User: I have a nanobody design against a GIY-YIG nuclease family protein from a Deltaproteobacteria bacterium, with each chain numbered sequentially, not by an antibody scheme.

Target: MAQVILYQVINIDREEMFFGTTSVELEKEVERLSKLGANGPMKEWKKGDILQWRPLTEKIDENVAKTLHAEIQKKTPPNKFRVIQT

Starting nanobody: QVQLQESGGGLVEAGGSLRLSCLGSGLWSDLLIVGWFRQAPGKEREFVASIFVSAPYTNYADSVKGRFTISRDNAKNTVYLQMSSLKPEDTAVYYCAGDYITGRIVWGQGTQVTVSS

In silico complex, binder last:
């Protein structure tokens, strides 16, 4: 079974975040997402916004990660952060 | 803000067991992940185990896999660490940590675990 990490990207300036899974290094995944433009979760984010990203798991089975991703998408962040659906 | 308080530490002989508890106050559901870390004298704080608040997924450091079990009871705002087959190298102050969905971490005060040979 393929193994992935579950990760989080946070935009501090917009108070927005999204989650995703990836089998590649997280820094490369974030770079890829930044190049998707209108097709990606960063489409409304501006050059110069302050971003943070982090892994939430080690590499785990991708089906487990998919289930976990769906569960955490439902959480309401404190301080009115918005979760971008992915 | 959630406040965390550990309990259940103590002195135990090698091969023994202890159960640690981490009781939270405040909005427990604001936490994404709750975990245990430990710090031995002269060493950096290291990860032990974690569990998601809203899902049954757990992670363990390799050094404790098969010996420690993390569990939670959200109705009681509590996370547990069941420690078995304890070794002298498990001696440390054990800290509970709550990880908010925003990445902010809150820490408990710590509870001492001492494993004698």
């Amino acid at each position: 079974m393929a193994q992935v990490i579950l990760y989080q990207v946070i935009n501090i300036d917009r108070e927005e975040m999204f989650f995703g899974t990836t089998s590649v290094e997280l820094e490369k995944e974030v770079e890829r997402l930044s190049k998707l433009g209108a097709n990606g979760p960063m489409k409304e984010w501006k050059k110069g916004d302050i971003l943070q990203w982090r892994p939430l798991t080690e590499k785990i089975d991708e089906n487990v990660a998919k289930t976990l991703h769906a569960e955490i998408q439902k959480k309401t962040p404190p301080n009115k952060f918005r979760v971008i659906q992915t | 803000q959630v406040q965390l308080q550990e309990s259940g530490g103590g002195l135990v002989e090698a091969g023994g067991s202890l159960r640690l508890s981490c009781l939270g106050s405040g909005l427990w559901s604001d936490l994404l992940i709750v975990g245990w870390f430990r710090q031995a004298p002269g060493k950096e704080r290291e990860f032990v185990a974690s569990i998601f608040v809203s899902a049954p997924y757990t992670n363990y450091a390799d050094s404790v896999k098969g010996r420690f079990t993390i569990s939670r009871d959200n109705a009681k705002n509590t996370v547990y660490l069941q420690m078995s087959s304890l070794k002298p190298e498990d001696t440390a102050v054990y800290y509970c940590a709550g990880d908010y969905i925003t990445g902010r971490i809150v820490w408990g005060q710590g509870t001492q675990v001492t494993v004698s040979s």

How does it sit?

Reply: Every structure and binding outcome here is computed, not measured. In the nanobody's CDR1, the S29 and L31 backbones hydrogen-bond to target K75, while L32 rests against target L56 and I72. CDR2 covers a target helix around L68 and I72. In CDR3, D99 forms a salt bridge with target R54, the Y100 and I101 backbones hydrogen-bond to target R54 and Q8 respectively, and T102 lies against target P78 and F81. This design is our reference until a candidate surpasses it.

User: Take D99I, which replaces the aspartate paired with target R54. Does it show enhanced predicted affinity over the reference?

Reply: No, predicted affinity is diminished, and the candidate has no reliable docked position. Isoleucine cannot offset arginine's positive charge, so an anchor is probably lost. D99 stays.

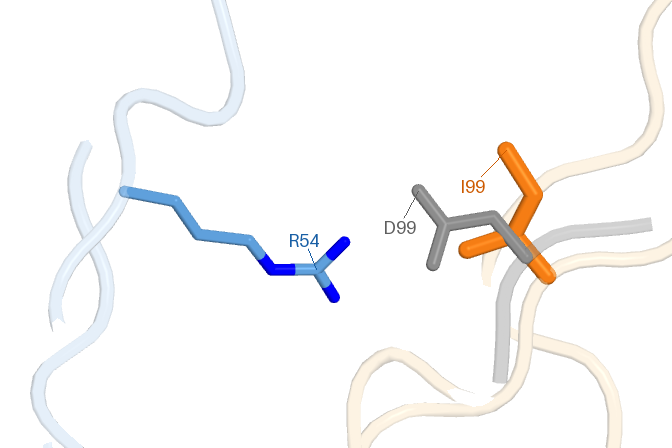
D99I beside target R54, with the old side chain gray, the new one orange and target residues blue. Each close-up shows one of several predicted models, with close polar atoms joined by dashes; some don't hold up in repeat predictions, and the text doesn't count them.

User: Binder P56, in CDR2, has no consistent target contact. How does P56S alter the modelled interaction?

Reply: It is enhanced. The serine's backbone hydrogen-bonds to E71 on the target helix, and binder D30 now meets target P78. Serine is more flexible than proline and has a backbone NH to donate, which may allow the new bond. This becomes the reference.

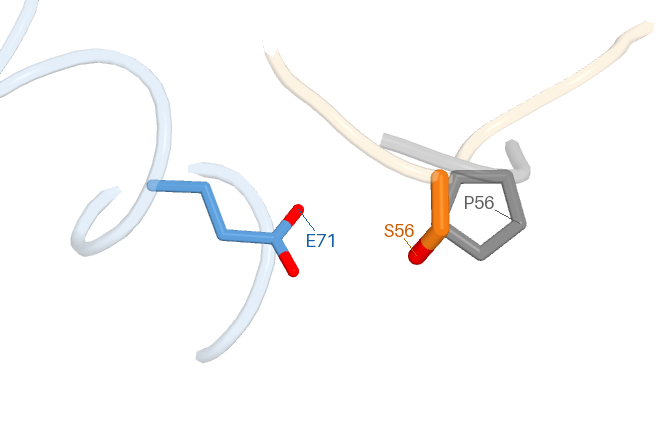
P56S with target E71.

User: The backbones of binder L31 and S56 bond to target K75 and E71, respectively. What does L31D+S56N do to predicted binding strength?

Reply: It decreases sharply, and the model cannot place the nanobody with confidence. Either replacement might disturb its loop's backbone bonding, but their effects cannot be separated. Neither is kept.

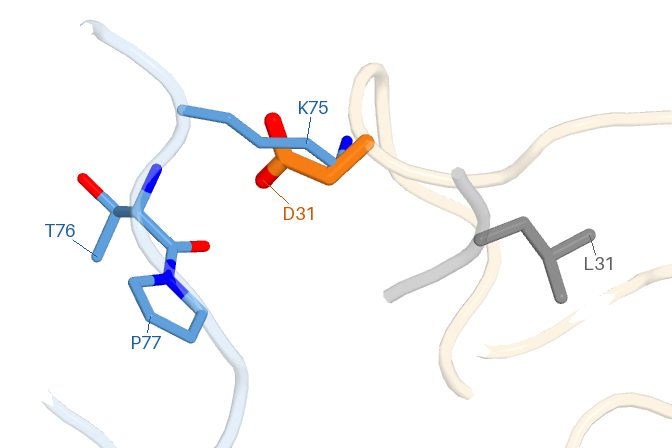
L31D, laid onto the earlier design's pose, with target K75, T76 and P77.

User: Binder S54 hydrogen-bonds to target K75, and G103 in CDR3 only grazes target I10 and R54. How would you characterise the impact of S54I+G103P on the bound state?

Reply: It is predicted to be stabilised. I54 packs against target I72 and K75, P103 against target I10 and R54, and binder F52 gains target L56. Added nonpolar contact seems to outweigh the loss of CDR1's bonds to K75 and its contact with P78. Both replacements enter the reference, with the credit undivided.

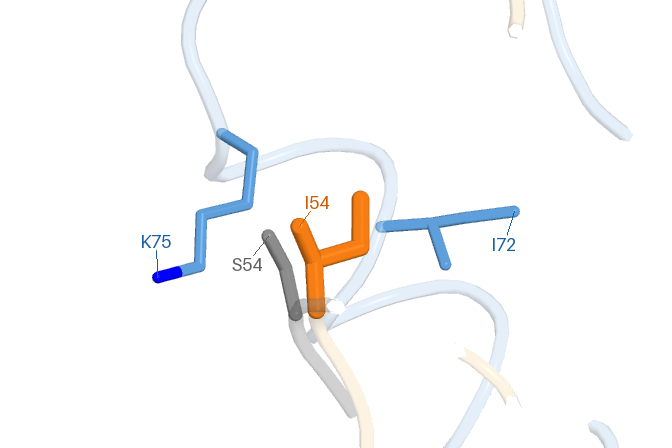
S54I with target I72 and K75.

User: Binder I33, in CDR1, brushes target L56, while P103 sits against target I10 and R54. Is I33K+P103G expected to bind more tightly than the reference?

Reply: No, more weakly. K33 hydrogen-bonds to the backbone of target L56, but G103 only skims target R54, and binder F52 loses L56. Removing the proline's packing and rigidity is a plausible cause, though it is not isolated. The reference stands.

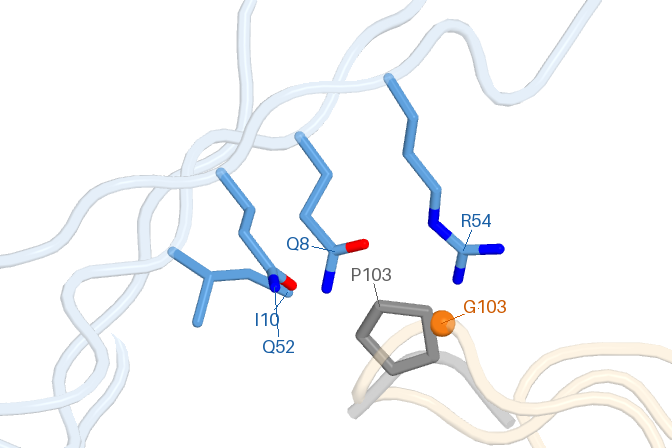
P103G with target Q8, I10, Q52 and R54.

User: And I33V+I54L? Binder I33 has that light contact with target L56, and I54 lies against target I72 and K75. How does the predicted interaction change?

Reply: It is diminished. The shorter V33 makes no lasting contact, and L54 keeps K75 but loses I72, although binder L32 picks up I72. These conservative replacements may simply fill the space less well. Both are dropped.

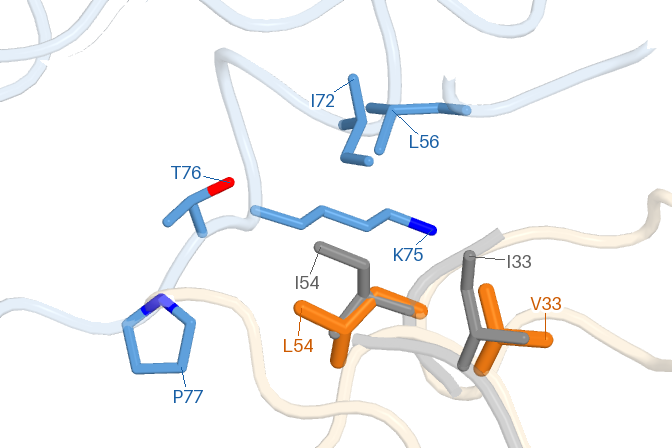
I54L and I33V with target L56, I72, K75, T76 and P77.

User: Binder W28, in CDR1, has no regular partner on the target. What is the impact of W28Y on computed binding strength?

Reply: It decreases. Y28 brushes target K75 and binder L32 gains target I72, while binder Y57 loses target T57. These contacts do not clearly explain the decline; perhaps tryptophan supports the loop's shape. W28 remains.

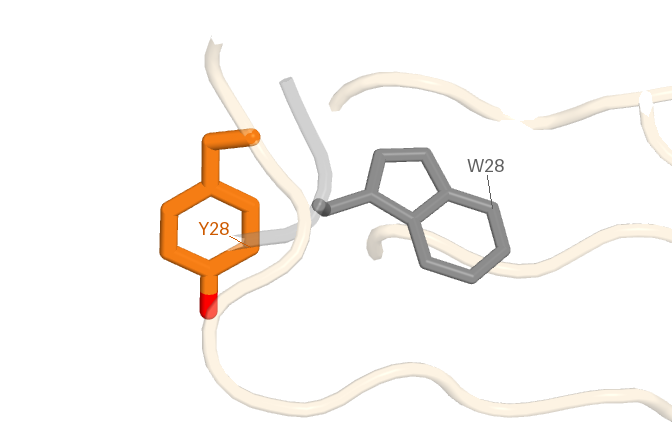
W28Y, with no target residue near enough to be drawn.

User: Binder F52 packs against target L56, T57, L68 and I72. Binder I101 touches target M17 and bonds through its backbone to target Q8 and R54. How does F52L+I101V affect the modelled bound state?

Reply: It is strongly destabilised. L52 only grazes target L6 and I72. V101 keeps Q8 and M17 and adds target F81, but loses the R54 bond, and binder Y57 leaves target V64. Shrinking both side chains may loosen the fit in this setting. The reference is unchanged.

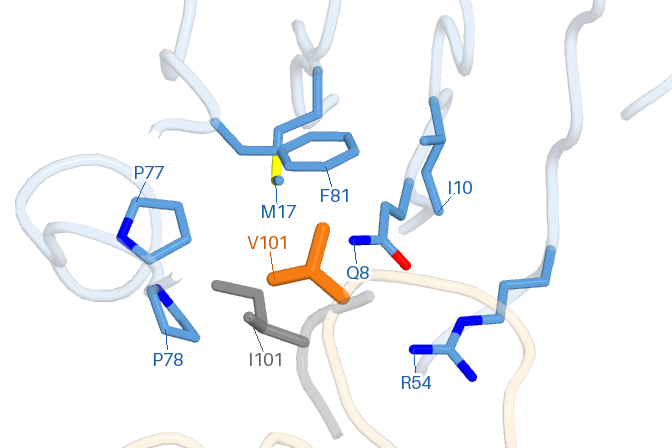
I101V with target Q8, I10, M17, R54, P77, P78 and F81.

User: Consider I33K+F52L+I54Y. Binder I33 skims target L56, F52 covers the patch from L56 to I72 just described, and I54 contacts target I72 and K75. Is predicted affinity enhanced?

Reply: Yes, enhanced. Y54 spreads over target K75, T76 and P77, while K33 and L52 touch the target only lightly. Binder S56 adds a hydrogen bond to target E71, and binder Y57 exchanges packing on target I60 and V64 for a bond to the backbone of target E58.

The broad tyrosine ring and new bonds may account for the gain, though no replacement is isolated. All are carried forward, including I33K and F52L, which earlier appeared in losing combinations.

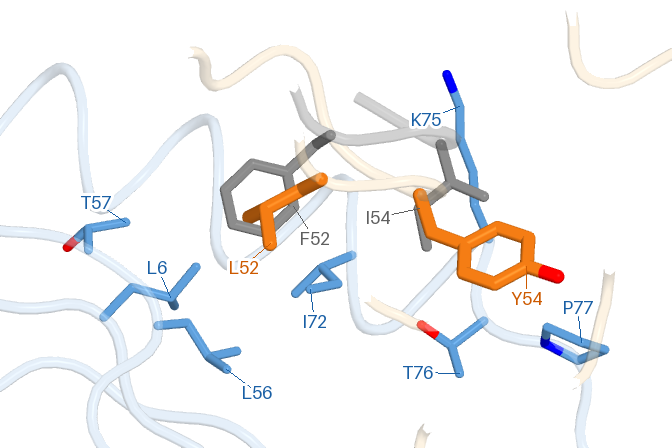
I54Y and F52L with target L6, L56, T57, I72, K75, T76 and P77.

User: Binder Y54 now covers target K75 to P77, and I101 still meets target Q8, M17 and R54. How does Y54I+I101L alter the computed interaction?

Reply: It is greatly diminished, and the nanobody shifts on the target. I54 moves against target E71, I72 and K75. L101 retains the Q8 bond but trades M17 and R54 for target F19, I72 and K75. Binder S56 also loses its bonds to E71. The shift likely costs more than the new packing returns, so neither replacement is kept.

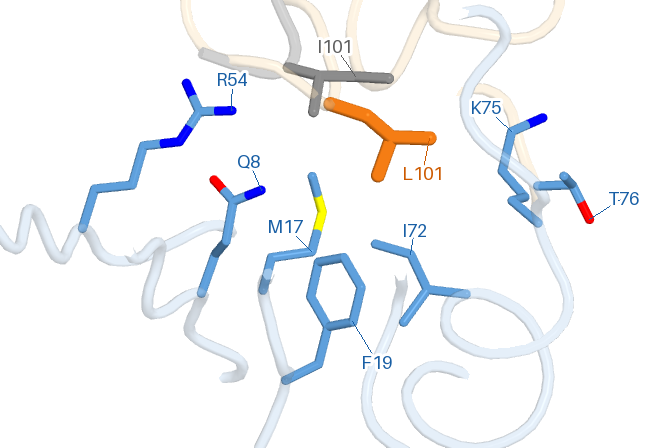
I101L with target Q8, M17, F19, R54, I72, K75 and T76.

User: What about I101V alone, at that same site against target Q8, M17 and R54? What happens to predicted binding strength?

Reply: It is essentially unaffected. Valine preserves the backbone bonds and the M17 packing, perhaps because it branches close to the backbone as isoleucine does. The earlier F52L+I101V loss therefore seems to depend on the surrounding residues. The reference keeps I101.

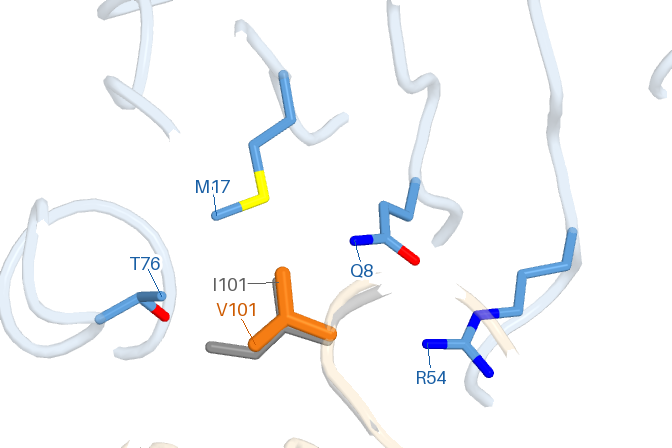
I101V with target Q8, M17, R54 and T76.

User: Binder Y57 rests on target T57 and L68 and bonds to the backbone of target E58. How would you characterise the modelled bound state with Y57R?

Reply: It is severely destabilised, with no dependable binding orientation. Although target E58 is acidic, a flexible, charged arginine probably cannot replace a ring that both covers nonpolar surface and offers a hydroxyl. Y57 stays.

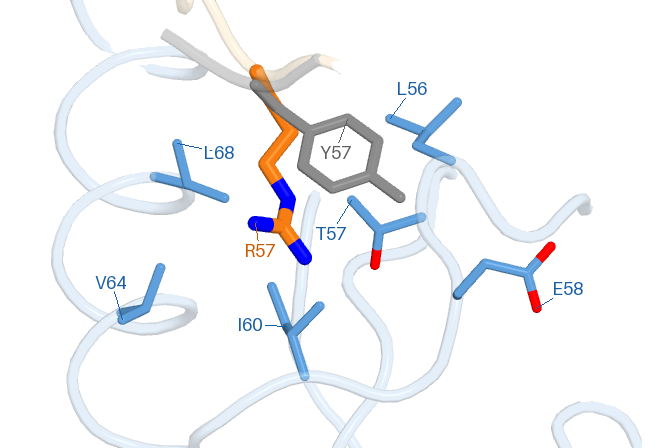
Y57R, laid onto the earlier design's pose, with target L56, T57, E58, I60, V64 and L68.

User: Binder D99 still forms its salt bridge with target R54. Does D99E improve predicted affinity over the reference?

Reply: Yes, it improves. E99 makes the same salt bridge, so no new contact explains the gain. Its extra methylene may let the carboxylate meet the arginine at a better angle. This is the new reference.

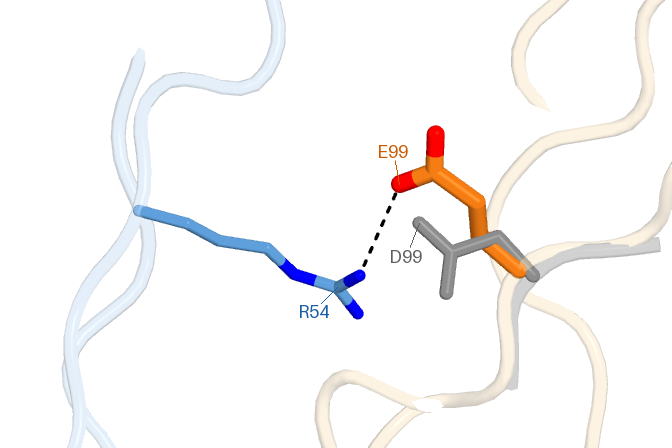
D99E with target R54.

User: Binder L52 lightly touches target L6, L56, T57 and I72, S56 bonds to target E71, and E99 pairs with target R54. How does L52F+S56P+E99D change the predicted interaction?

Reply: It is much diminished. F52 regains its packing and D99 keeps the salt bridge, but P56 merely rests against E71. Binder A55 loses E71, and the backbone-mediated bonds from binder Y57 to target E58 and binder I101 to target R54 disappear. S56P and E99D each undo an earlier gain, so phenylalanine cannot be singled out. The reference holds.

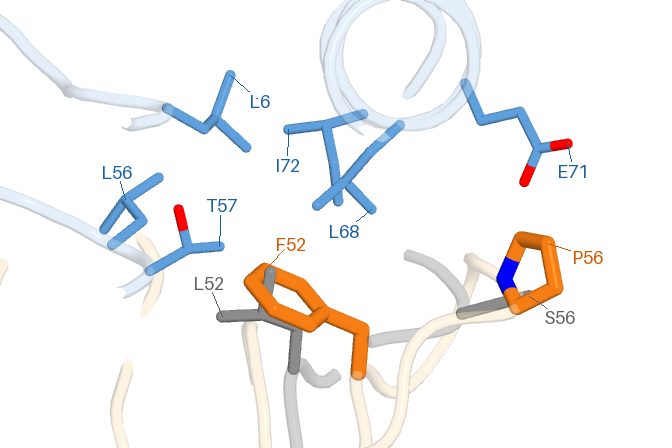
L52F and S56P with target L6, L56, T57, L68, E71 and I72.

User: The backbone of binder S29 now bonds to target N79, Y54 covers target K75 to P77, and N59 in CDR2 grazes target E58. What is the expected effect of S29T+Y54S+N59S on binding strength?

Reply: It decreases steeply. T29 touches target P77 instead of bonding to N79, and S54 keeps K75 and T76 but loses P77. A new hydrogen bond from S59 to E58 does not compensate. Losing the ring and the N79 bond could both contribute. None of these is retained.

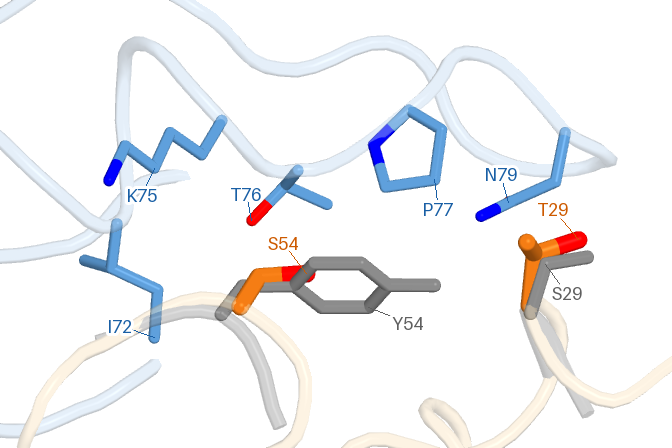
Y54S and S29T with target I72, K75, T76, P77 and N79.

User: Binder E99 is salt-bridged to target R54. What does E99Q do to the computed bound state?

Reply: It is destabilised. Q99 makes only faint contact with R54. Glutamine has nearly glutamate's shape without its charge, so this result, together with D99I, suggests that the negative charge matters. E99 is kept.

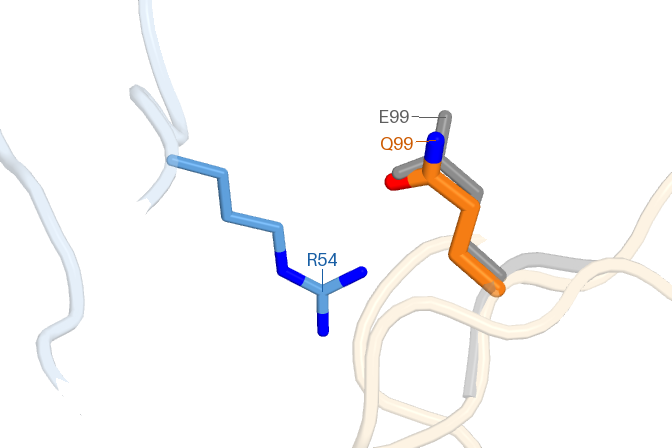
E99Q with target R54.

User: Which design is best overall, and what does this target want?

Reply: The best carries I33K+F52L+S54Y+P56S+D99E+G103P relative to the start. It is predicted to bind far better, with a confidently modelled interface.

Final nanobody: QVQLQESGGGLVEAGGSLRLSCLGSGLWSDLLKVGWFRQAPGKEREFVASILVYASYTNYADSVKGRFTISRDNAKNTVYLQMSSLKPEDTAVYYCAGEYITPRIVWGQGTQVTVSS

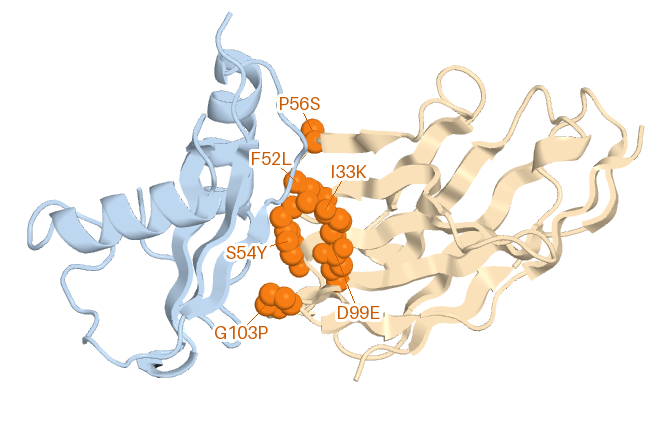
The final complex, with the target pale blue, the binder pale orange and side chains that differ from the start as orange spheres.

In CDR3, the predictions favor an acid at binder position 99 facing target R54, with glutamate ahead of aspartate. Position 101 accepts isoleucine or valine, packing on target M17 and bonding through its backbone to target Q8 and R54. Proline at 103, against target Q52 and R54, belongs to the favored design, though its contribution is not isolated.

In CDR2, they favor serine at 56 for bonding to target E71 and tyrosine at 57 over target T57 and L68. A broad ring at 54 appears to suit target K75 to P77, while the evidence at 52 and at CDR1's 33 depends on the accompanying replacements. Elsewhere in CDR1, the favored design keeps W28, S29 bonded to target N79, and L32 against target L56 and I72.

The predictions argue against an uncharged residue at binder position 99, proline at 56, arginine at 57 and tyrosine at 28, and suggest caution with combinations that shrink Y54 or break the backbone bonds of the binding loops.